A nanobody against an AsnC/Lrp-family ligand-binding domain, one mutant at a time

Our target was the transcription regulator AsnC/Lrp ligand binding domain-containing protein from Rhizobium meliloti, and its sequence, possibly one domain of a longer protein, was: MQAAHLVARFESGKTCDQIAPRVKAIPFVTRIDSLAGEIDLLVSVDADSIDSVEDVRRQVASVPGIATVTTALVLRRHL

The binder was a nanobody, numbered sequentially along the chain, and it started as: DVQLVESGGGLVQPGGSLRLSCAASESISSGLMMAWYRQGPGEQRELVAVILSSGQTKYADSVKGRFTISRDNAKNMVYLLMSNLRPEDTAVYYCNRYYSGPWGQGTQVTVSS

Here is the predicted structure of the unmutated complex.
């Protein structure tokens, strides 16, 4: 299994309440956090490979109102 | 856009089996999350099964252990093998890239004695 975080920023004028329900519906998404600051949404993903994480990233990136999605692969969990 | 044509539906008795097919107009071998959905009378469309490009799958709880999604990238096909069918499985079944429109006509599955 490959854990990753997808770091998402919204288009201008979009809110988490508008967007989070569509992201919540995407398979293999395990957690969604709304963040203050430069990043709007942190999306946690568990899949079987890096390629599978990219499949999920593409689905998140396709959600209307999302401007960018960047993948941060988990190298190690310390807790 | 990829055009998708569903087939294989029909009338079947409870406990029976059907295999649904989805023919894609373009290659699905590279990076497409493919899914089966269904919509019963007066209900919202719901996700039934999903398959990643790697072959990893996930199922709705209501169909786990009874349905199997698969893909044949060489033939641009996605399948849904449905076993031990129940009346509540009655619906129009749709194949698509995960949550992408437009939707095809779907294929009707009716489970009735």
């Amino acid at each position: 299994m490959q854990a990753a975080h997808l770091v998402a920023r919204f288009e201008s004028g979009k809110t988490c309440d508008q967007i989070a329900p569509r992201v919540k519906a995407i398979p293999f998404v395990t957690r969604i956090d709304s963040l203050a600051g430069e990043i709007d949404l942190l999306v946690s993903v568990d899949a079987d490979s890096i390629d599978s994480v990219e499949d999920v990233r593409r689905q998140v990136a396709s959600v209307p109102g999302i401007a960018t999605v960047t993948t941060a692969l988990v190298l190690r969990r310390h807790l | 856009d990829v055009q998708l044509v569903e087939s294989g539906g029909g009338l079947v008795q409870p406990g029976g089996s059907l295999r649904l097919s989805c023919a894609a107009s373009e290659s699905i071998s590279s990076g497409l999350m493919m899914a089966w959905y269904r919509q019963g009378p007066g209900e919202q469309r719901e996700l039934v099964a999903v398959i990643l490009s790697s072959g990893q799958t996930k199922y709705a709880d209501s169909v786990k252990g009874r349905f199997t999604i698969s893909r044949d990238n060489a033939k641009n096909m996605v399948y849904l093998l449905m076993s031990n069918l129940r009346p509540e499985d009655t619906a129009v079944y749709y194949c698509n890239r995960y949550y992408s429109g437009p939707w095809g006509q779907g294929t009707q599955v009716t489970v009735s004695s």

The site combined helix residues A25, D51, S52, D55, V56, R58 and Q59 with loop residues I26, P27, F28 and D46 to S49. It therefore offered a nonpolar patch, several acids and one arginine, R58. In the starting model, the binder's M33, V50 and L52 lay against the nonpolar patch, S53, S54 and Q56 hydrogen-bonded near the acids, and Y98 and Y99 reached the target from CDR3.

All structures and binding outcomes here were computed from predicted interfaces; none has been measured. Each mutant was built on the current lead, and replaced it only when predicted to be better.

The first mutant carried S30→N in CDR1, V50→I in CDR2 and Y98→N in CDR3. S30 had only grazed the target's R58, and V50 had packed on P27. Y98 had packed on I26, P27 and Q59, and its side chain had hydrogen-bonded to the backbone of A25. Together, the replacements were predicted to yield a looser binder, so the lead stayed. The model gave no trustworthy placement, so there were no new contacts to read, and the blame could not be divided among the three.

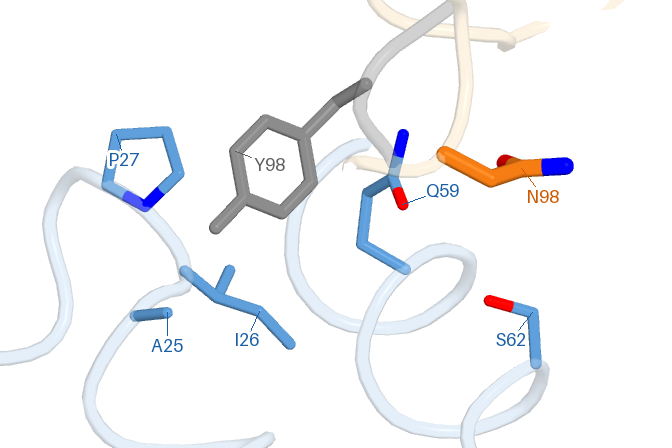
Close-up of Y98→N, with the old side chain in gray, the new one in orange, and target residues A25, I26, P27, Q59 and S62 in blue. Each close-up shows one of several predicted models, with close polar atoms joined by dashes; the discussion ignores those that don't recur across predictions.

Next came Y98→Q alone, at the same tyrosine with its A25 hydrogen bond and its packing on I26, P27 and Q59. The mutant's predicted association with the target was on par with the current lead, which was kept. Q98 only brushed Q59 and S62. However, Y99 now packed on A25 and I26, which may have offset the loss. The backbone hydrogen bond to R58 passed from G31 to S30.

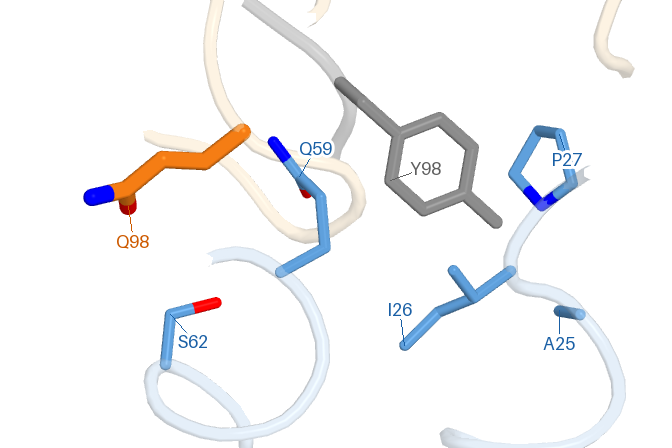
Close-up of Y98→Q, with target residues A25, I26, P27, Q59 and S62.

Y98→H put a smaller, more polar ring in place of the same tyrosine contacts. The mutant was predicted to bind as tightly as the current lead, which again stayed. H98 made only a slight approach to Q59, and no other contact changed to compensate, so the contacts did not explain the even result.

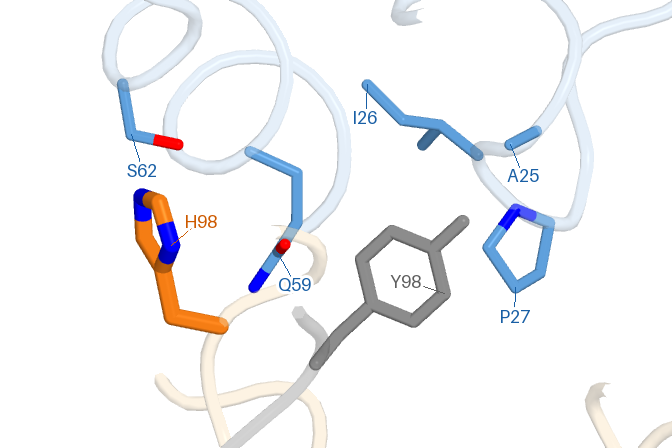
Close-up of Y98→H, with target residues A25, I26, P27, Q59 and S62.

Another mutant paired S54→K with Y98→R. S54, in CDR2, had hydrogen-bonded to D48 and S52, while Y98 had its A25, I26, P27 and Q59 contacts. The pair was predicted to yield a binder equivalent to the current lead, so nothing was carried forward. K54 now packed on D51, and R98 merely skimmed Q59. The backbone of R97 gained a hydrogen bond to Q59, Y99 packed on A25, and G31 lost its bond to R58. Lysine's positive charge near an acid may have helped balance the losses.

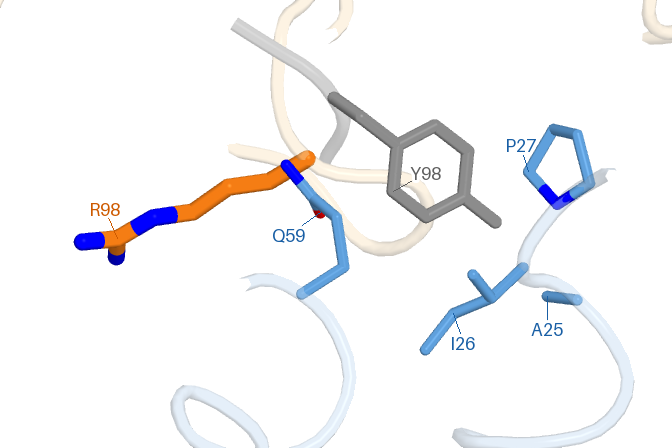
Close-up of Y98→R, with target residues A25, I26, P27 and Q59.

Y99→K changed the neighboring tyrosine, which had packed on the target's R22. For this mutant, the predicted association was on par with the current lead, and the lead remained. K99 held no lasting contact, and Y98 lost its packing on I26. In exchange, the S54 backbone hydrogen-bonded to S52, and the Q56 side chain to the backbone of D46. The contact with R22 was probably worth little.

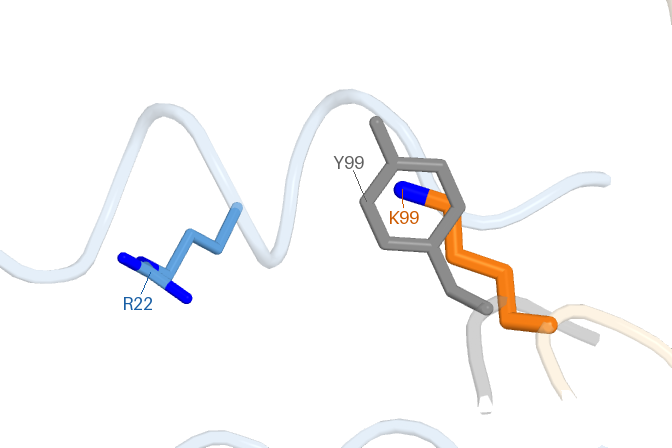
Close-up of Y99→K, with target residue R22.

Y98→F removed only the tyrosine's hydroxyl, and with it the hydrogen bond to the backbone of A25. The mutant was predicted to bind more tightly, and it became the current lead. F98 packed on A25, I26, P27 and Q59. Its fully nonpolar ring probably suited this surface better than a ring with a polar group. Nearby, S54 exchanged its D48 bond for packing on D51 and a backbone hydrogen bond to D55, and S30 took over G31's bond to R58.

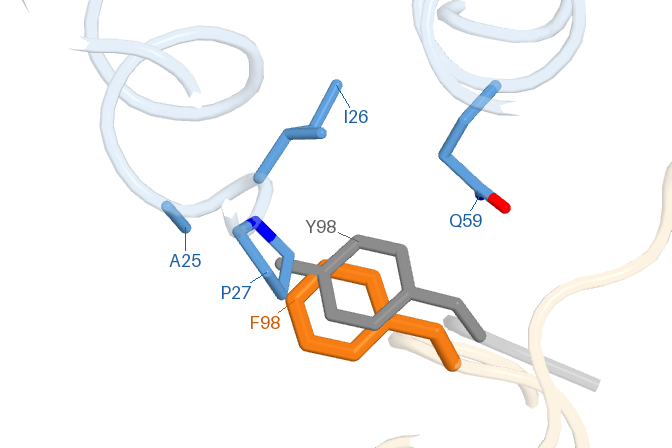
Close-up of Y98→F, with target residues A25, I26, P27 and Q59.

V50→R tested the CDR2 valine that packed on P27. This replacement was predicted to yield a far looser binder, so the lead held. No reliable placement emerged. A long, charged side chain was probably a poor substitute for a compact nonpolar one against proline.

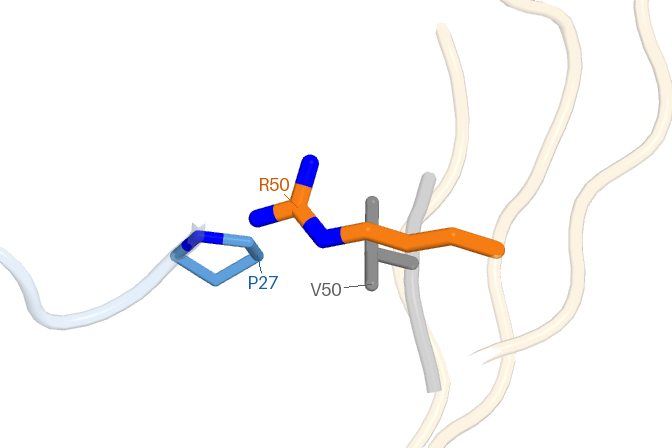
Close-up of V50→R, with target residue P27.

L52→F enlarged a CDR2 leucine that packed on F28, S52 and D55. The mutant's predicted association was strongly disfavored relative to the current lead, which stayed. The model again settled on no dependable arrangement. One plausible reading is that the bulky ring did not fit where leucine had.

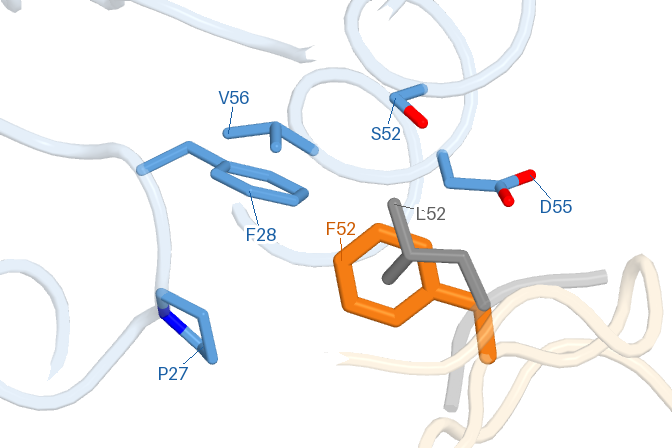
Close-up of L52→F, with target residues P27, F28, S52, D55 and V56.

The next mutant combined L32→Y, T57→A and Y99→G. L32 had no stable target contact, T57 just grazed F28, and Y99 packed on A25. With all three, the binder was predicted to bind more tightly and became the current lead. Y32 packed on R58, and its backbone hydrogen-bonded to D55. A57 still grazed F28, and G99 touched nothing lasting. An aromatic ring beside arginine is a reasonable pairing, but the three replacements were never separated, so none earned the credit alone.

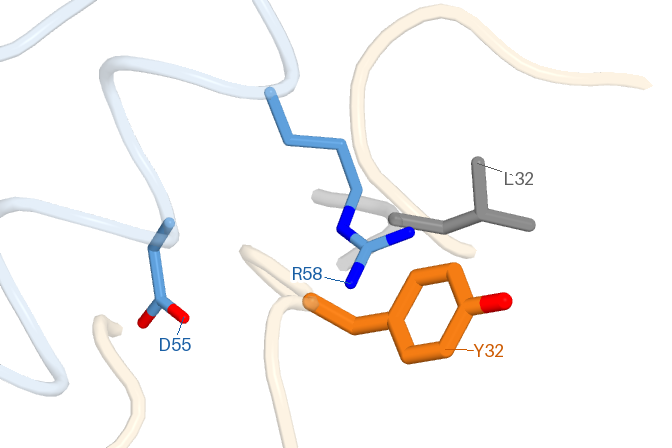
Close-up of L32→Y, with target residues D55 and R58.

L52→I came with F98→I. L52 packed on F28, S52 and D55; F98 packed on P27 and Q59, with a backbone hydrogen bond to Q59. The pair was predicted to yield a much looser binder, and the lead was retained. I52 lost D55, and I98 kept P27 and the backbone bond but lost its packing on Q59. Y32 also left R58. The altered side-chain shapes may have filled the surface less well, though the two effects could not be separated.

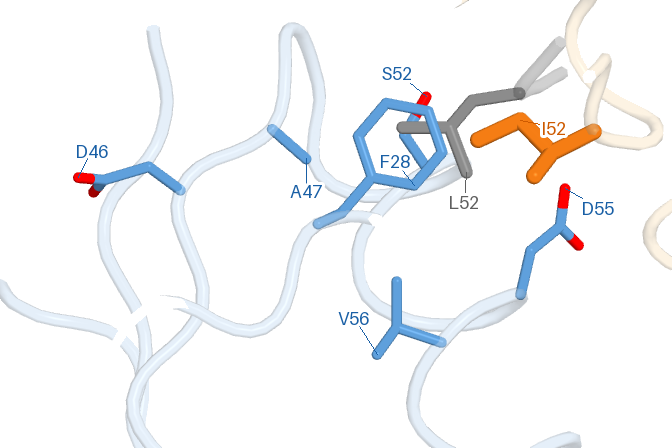
Close-up of L52→I, with target residues F28, D46, A47, S52, D55 and V56.

Another triple carried Y32→H, L52→M and F98→L. Y32 had its R58 packing and backbone bond to D55, while L52 and F98 had the contacts just described. The predicted association was disfavored relative to the current lead, which stayed. H32 barely reached D55. M52 kept all of leucine's contacts, and L98 kept its packing but not its backbone bond. M33 moved from P27 to D55. Losing the ring on R58 may have contributed, but the triple did not isolate it.

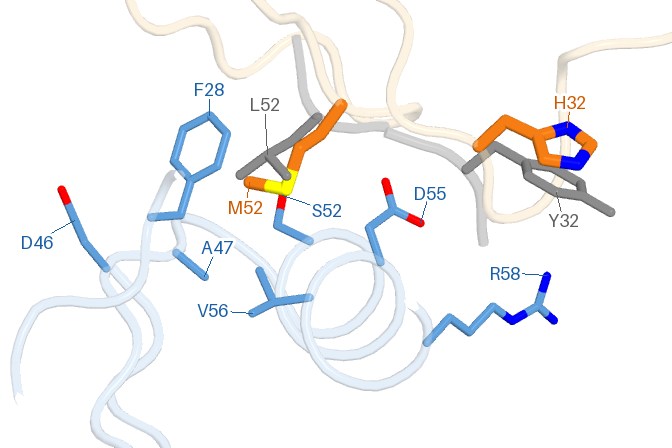
Close-up of L52→M and Y32→H, with target residues F28, D46, A47, S52, D55, V56 and R58.

L52→R placed a positive charge where leucine packed on F28, S52 and D55. The mutant was predicted to bind far less tightly, so the lead was unchanged. No credible placement was found. Although D55 was close, setting a charge against nonpolar F28 was probably costly.

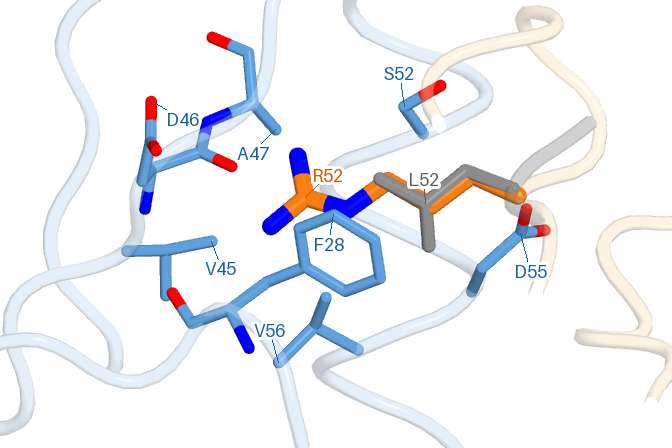
Close-up of L52→R, the mutant laid onto the earlier design's pose, with target residues F28, V45, D46, A47, S52, D55 and V56.

Y32→N was joined by G101→E. Y32 packed on R58 and hydrogen-bonded to D55 through its backbone; G101 had no stable target contact. Together they were predicted to yield a tighter binder, which became the current lead. N32 kept the backbone bond but lost the packing, and E101 touched nothing lasting. These contacts did not explain the gain, and neither replacement could claim it.

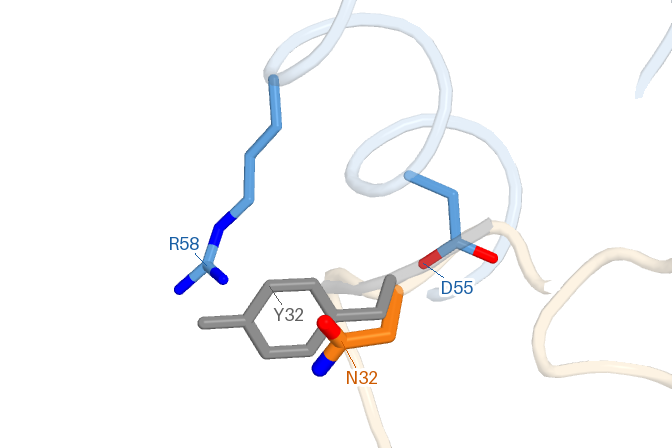
Close-up of Y32→N, with target residues D55 and R58.

S53→I altered a CDR2 serine that packed on D51 and hydrogen-bonded to D55 through both backbone and side chain. The predicted association was on par with the current lead, which was kept. I53 retained the backbone bond and packed on D55. G31 and N32 lost their backbone bonds to D55, while S54 gained one. The retained backbone bond may be why losing the serine hydroxyl cost so little.

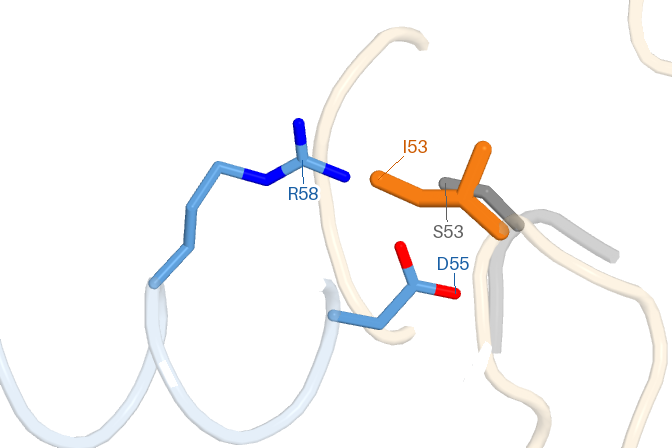
Close-up of S53→I, the old binder laid onto the new pose, with target residues D55 and R58.

V50→Y was paired with S54→H. V50 packed on P27 and F28; S54 hydrogen-bonded to D48 and S52. The mutant was predicted to bind far less tightly, and the lead stayed. The whole binder shifted. Y50 kept only P27, H54 packed on D51, and L52 lost F28. K58 gained a salt bridge to D48, evidently not enough to compensate. The larger side chains may have forced the shift, but which mattered more was unclear.

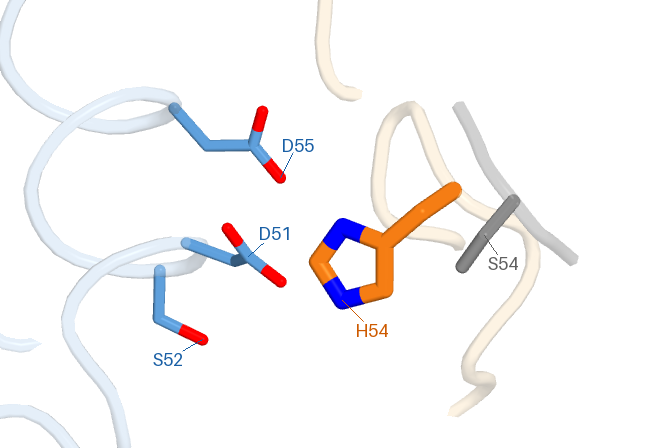
Close-up of S54→H, the old binder laid onto the new pose, with target residues D51, S52 and D55.

G31→I replaced a glycine whose backbone hydrogen-bonded to D55 and R58. It was predicted to yield a tighter binder, and became the current lead. I31 itself had no stable target contact. Instead, N32 hydrogen-bonded to and packed on R58, and M33 reached I26. The benefit was therefore probably indirect, through the neighboring residues.

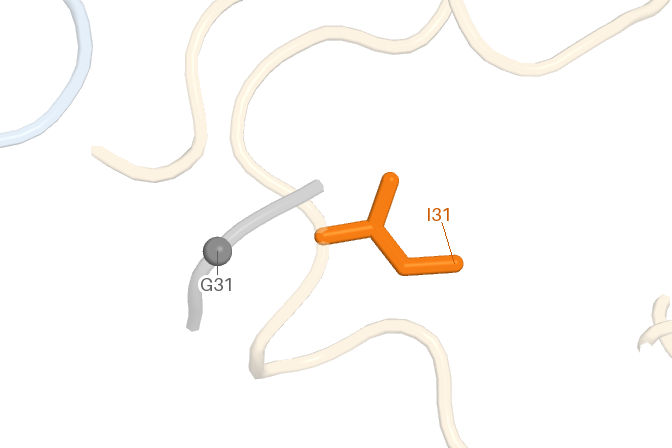
Close-up of G31→I, the old binder laid onto the new pose, with no target residue close enough to be drawn.

L52→M, Q56→S and K58→I were then made together. L52 packed on F28, S52, D55 and V56, and K58 on F28. Q56 packed on F28, A47 and D48, and its side chain hydrogen-bonded to S52 and to the backbones of D46 and D48. The predicted association was strongly disfavored relative to the current lead, which was retained. No convincing placement resulted. Serine is too short to replace all that glutamine did, a likely part of the loss, but the three were not separated.

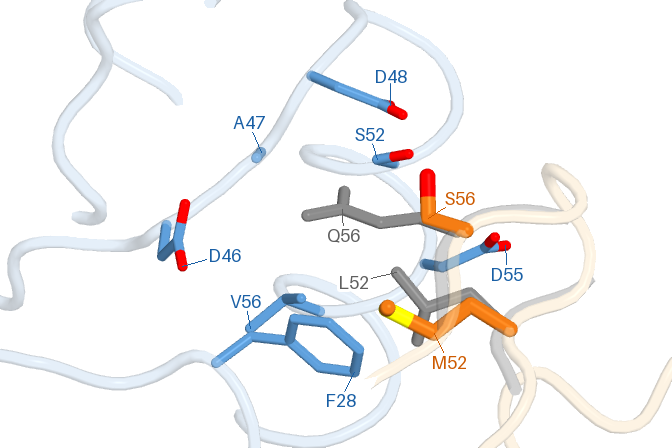
Close-up of Q56→S and L52→M, the mutant laid onto the earlier design's pose, with target residues F28, D46, A47, D48, S52, D55 and V56.

That left the G31→I mutant as the overall best, predicted to bind far better than the start, with this sequence: DVQLVESGGGLVQPGGSLRLSCAASESISSINMMAWYRQGPGEQRELVAVILSSGQAKYADSVKGRFTISRDNAKNMVYLLMSNLRPEDTAVYYCNRFGSEPWGQGTQVTVSS

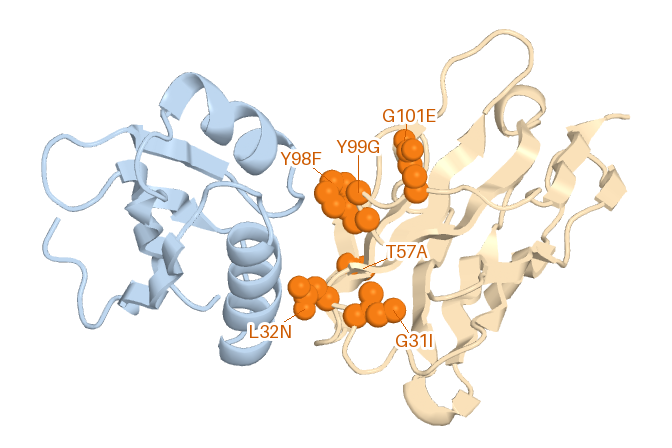
The whole final complex, with the target in pale blue, the binder in pale orange, and the side chains that differ from the start as orange spheres.

So what did the predictions favor for this target? Against P27 and F28, they favored a compact nonpolar V50 and L52. Arginine at either position, or phenylalanine at 52, was heavily penalized on its own; the other substitutes there failed only in combinations. At 98, phenylalanine beside A25, I26 and P27 was the clearest gain, while Q and H merely matched tyrosine. Q56 is worth keeping for its many contacts around D46 to D48, though it was changed only within a losing group. At 53, the backbone bond to D55 seemed to matter more than the side chain. At 32, a residue able to engage R58 looks useful, and asparagine did so in the final model, though its own share of the gain is unproven. I31 helped without touching the target, so loop residues beside the interface deserve attention too. Above all, avoid placing charge or excess bulk in the V50 and L52 patch.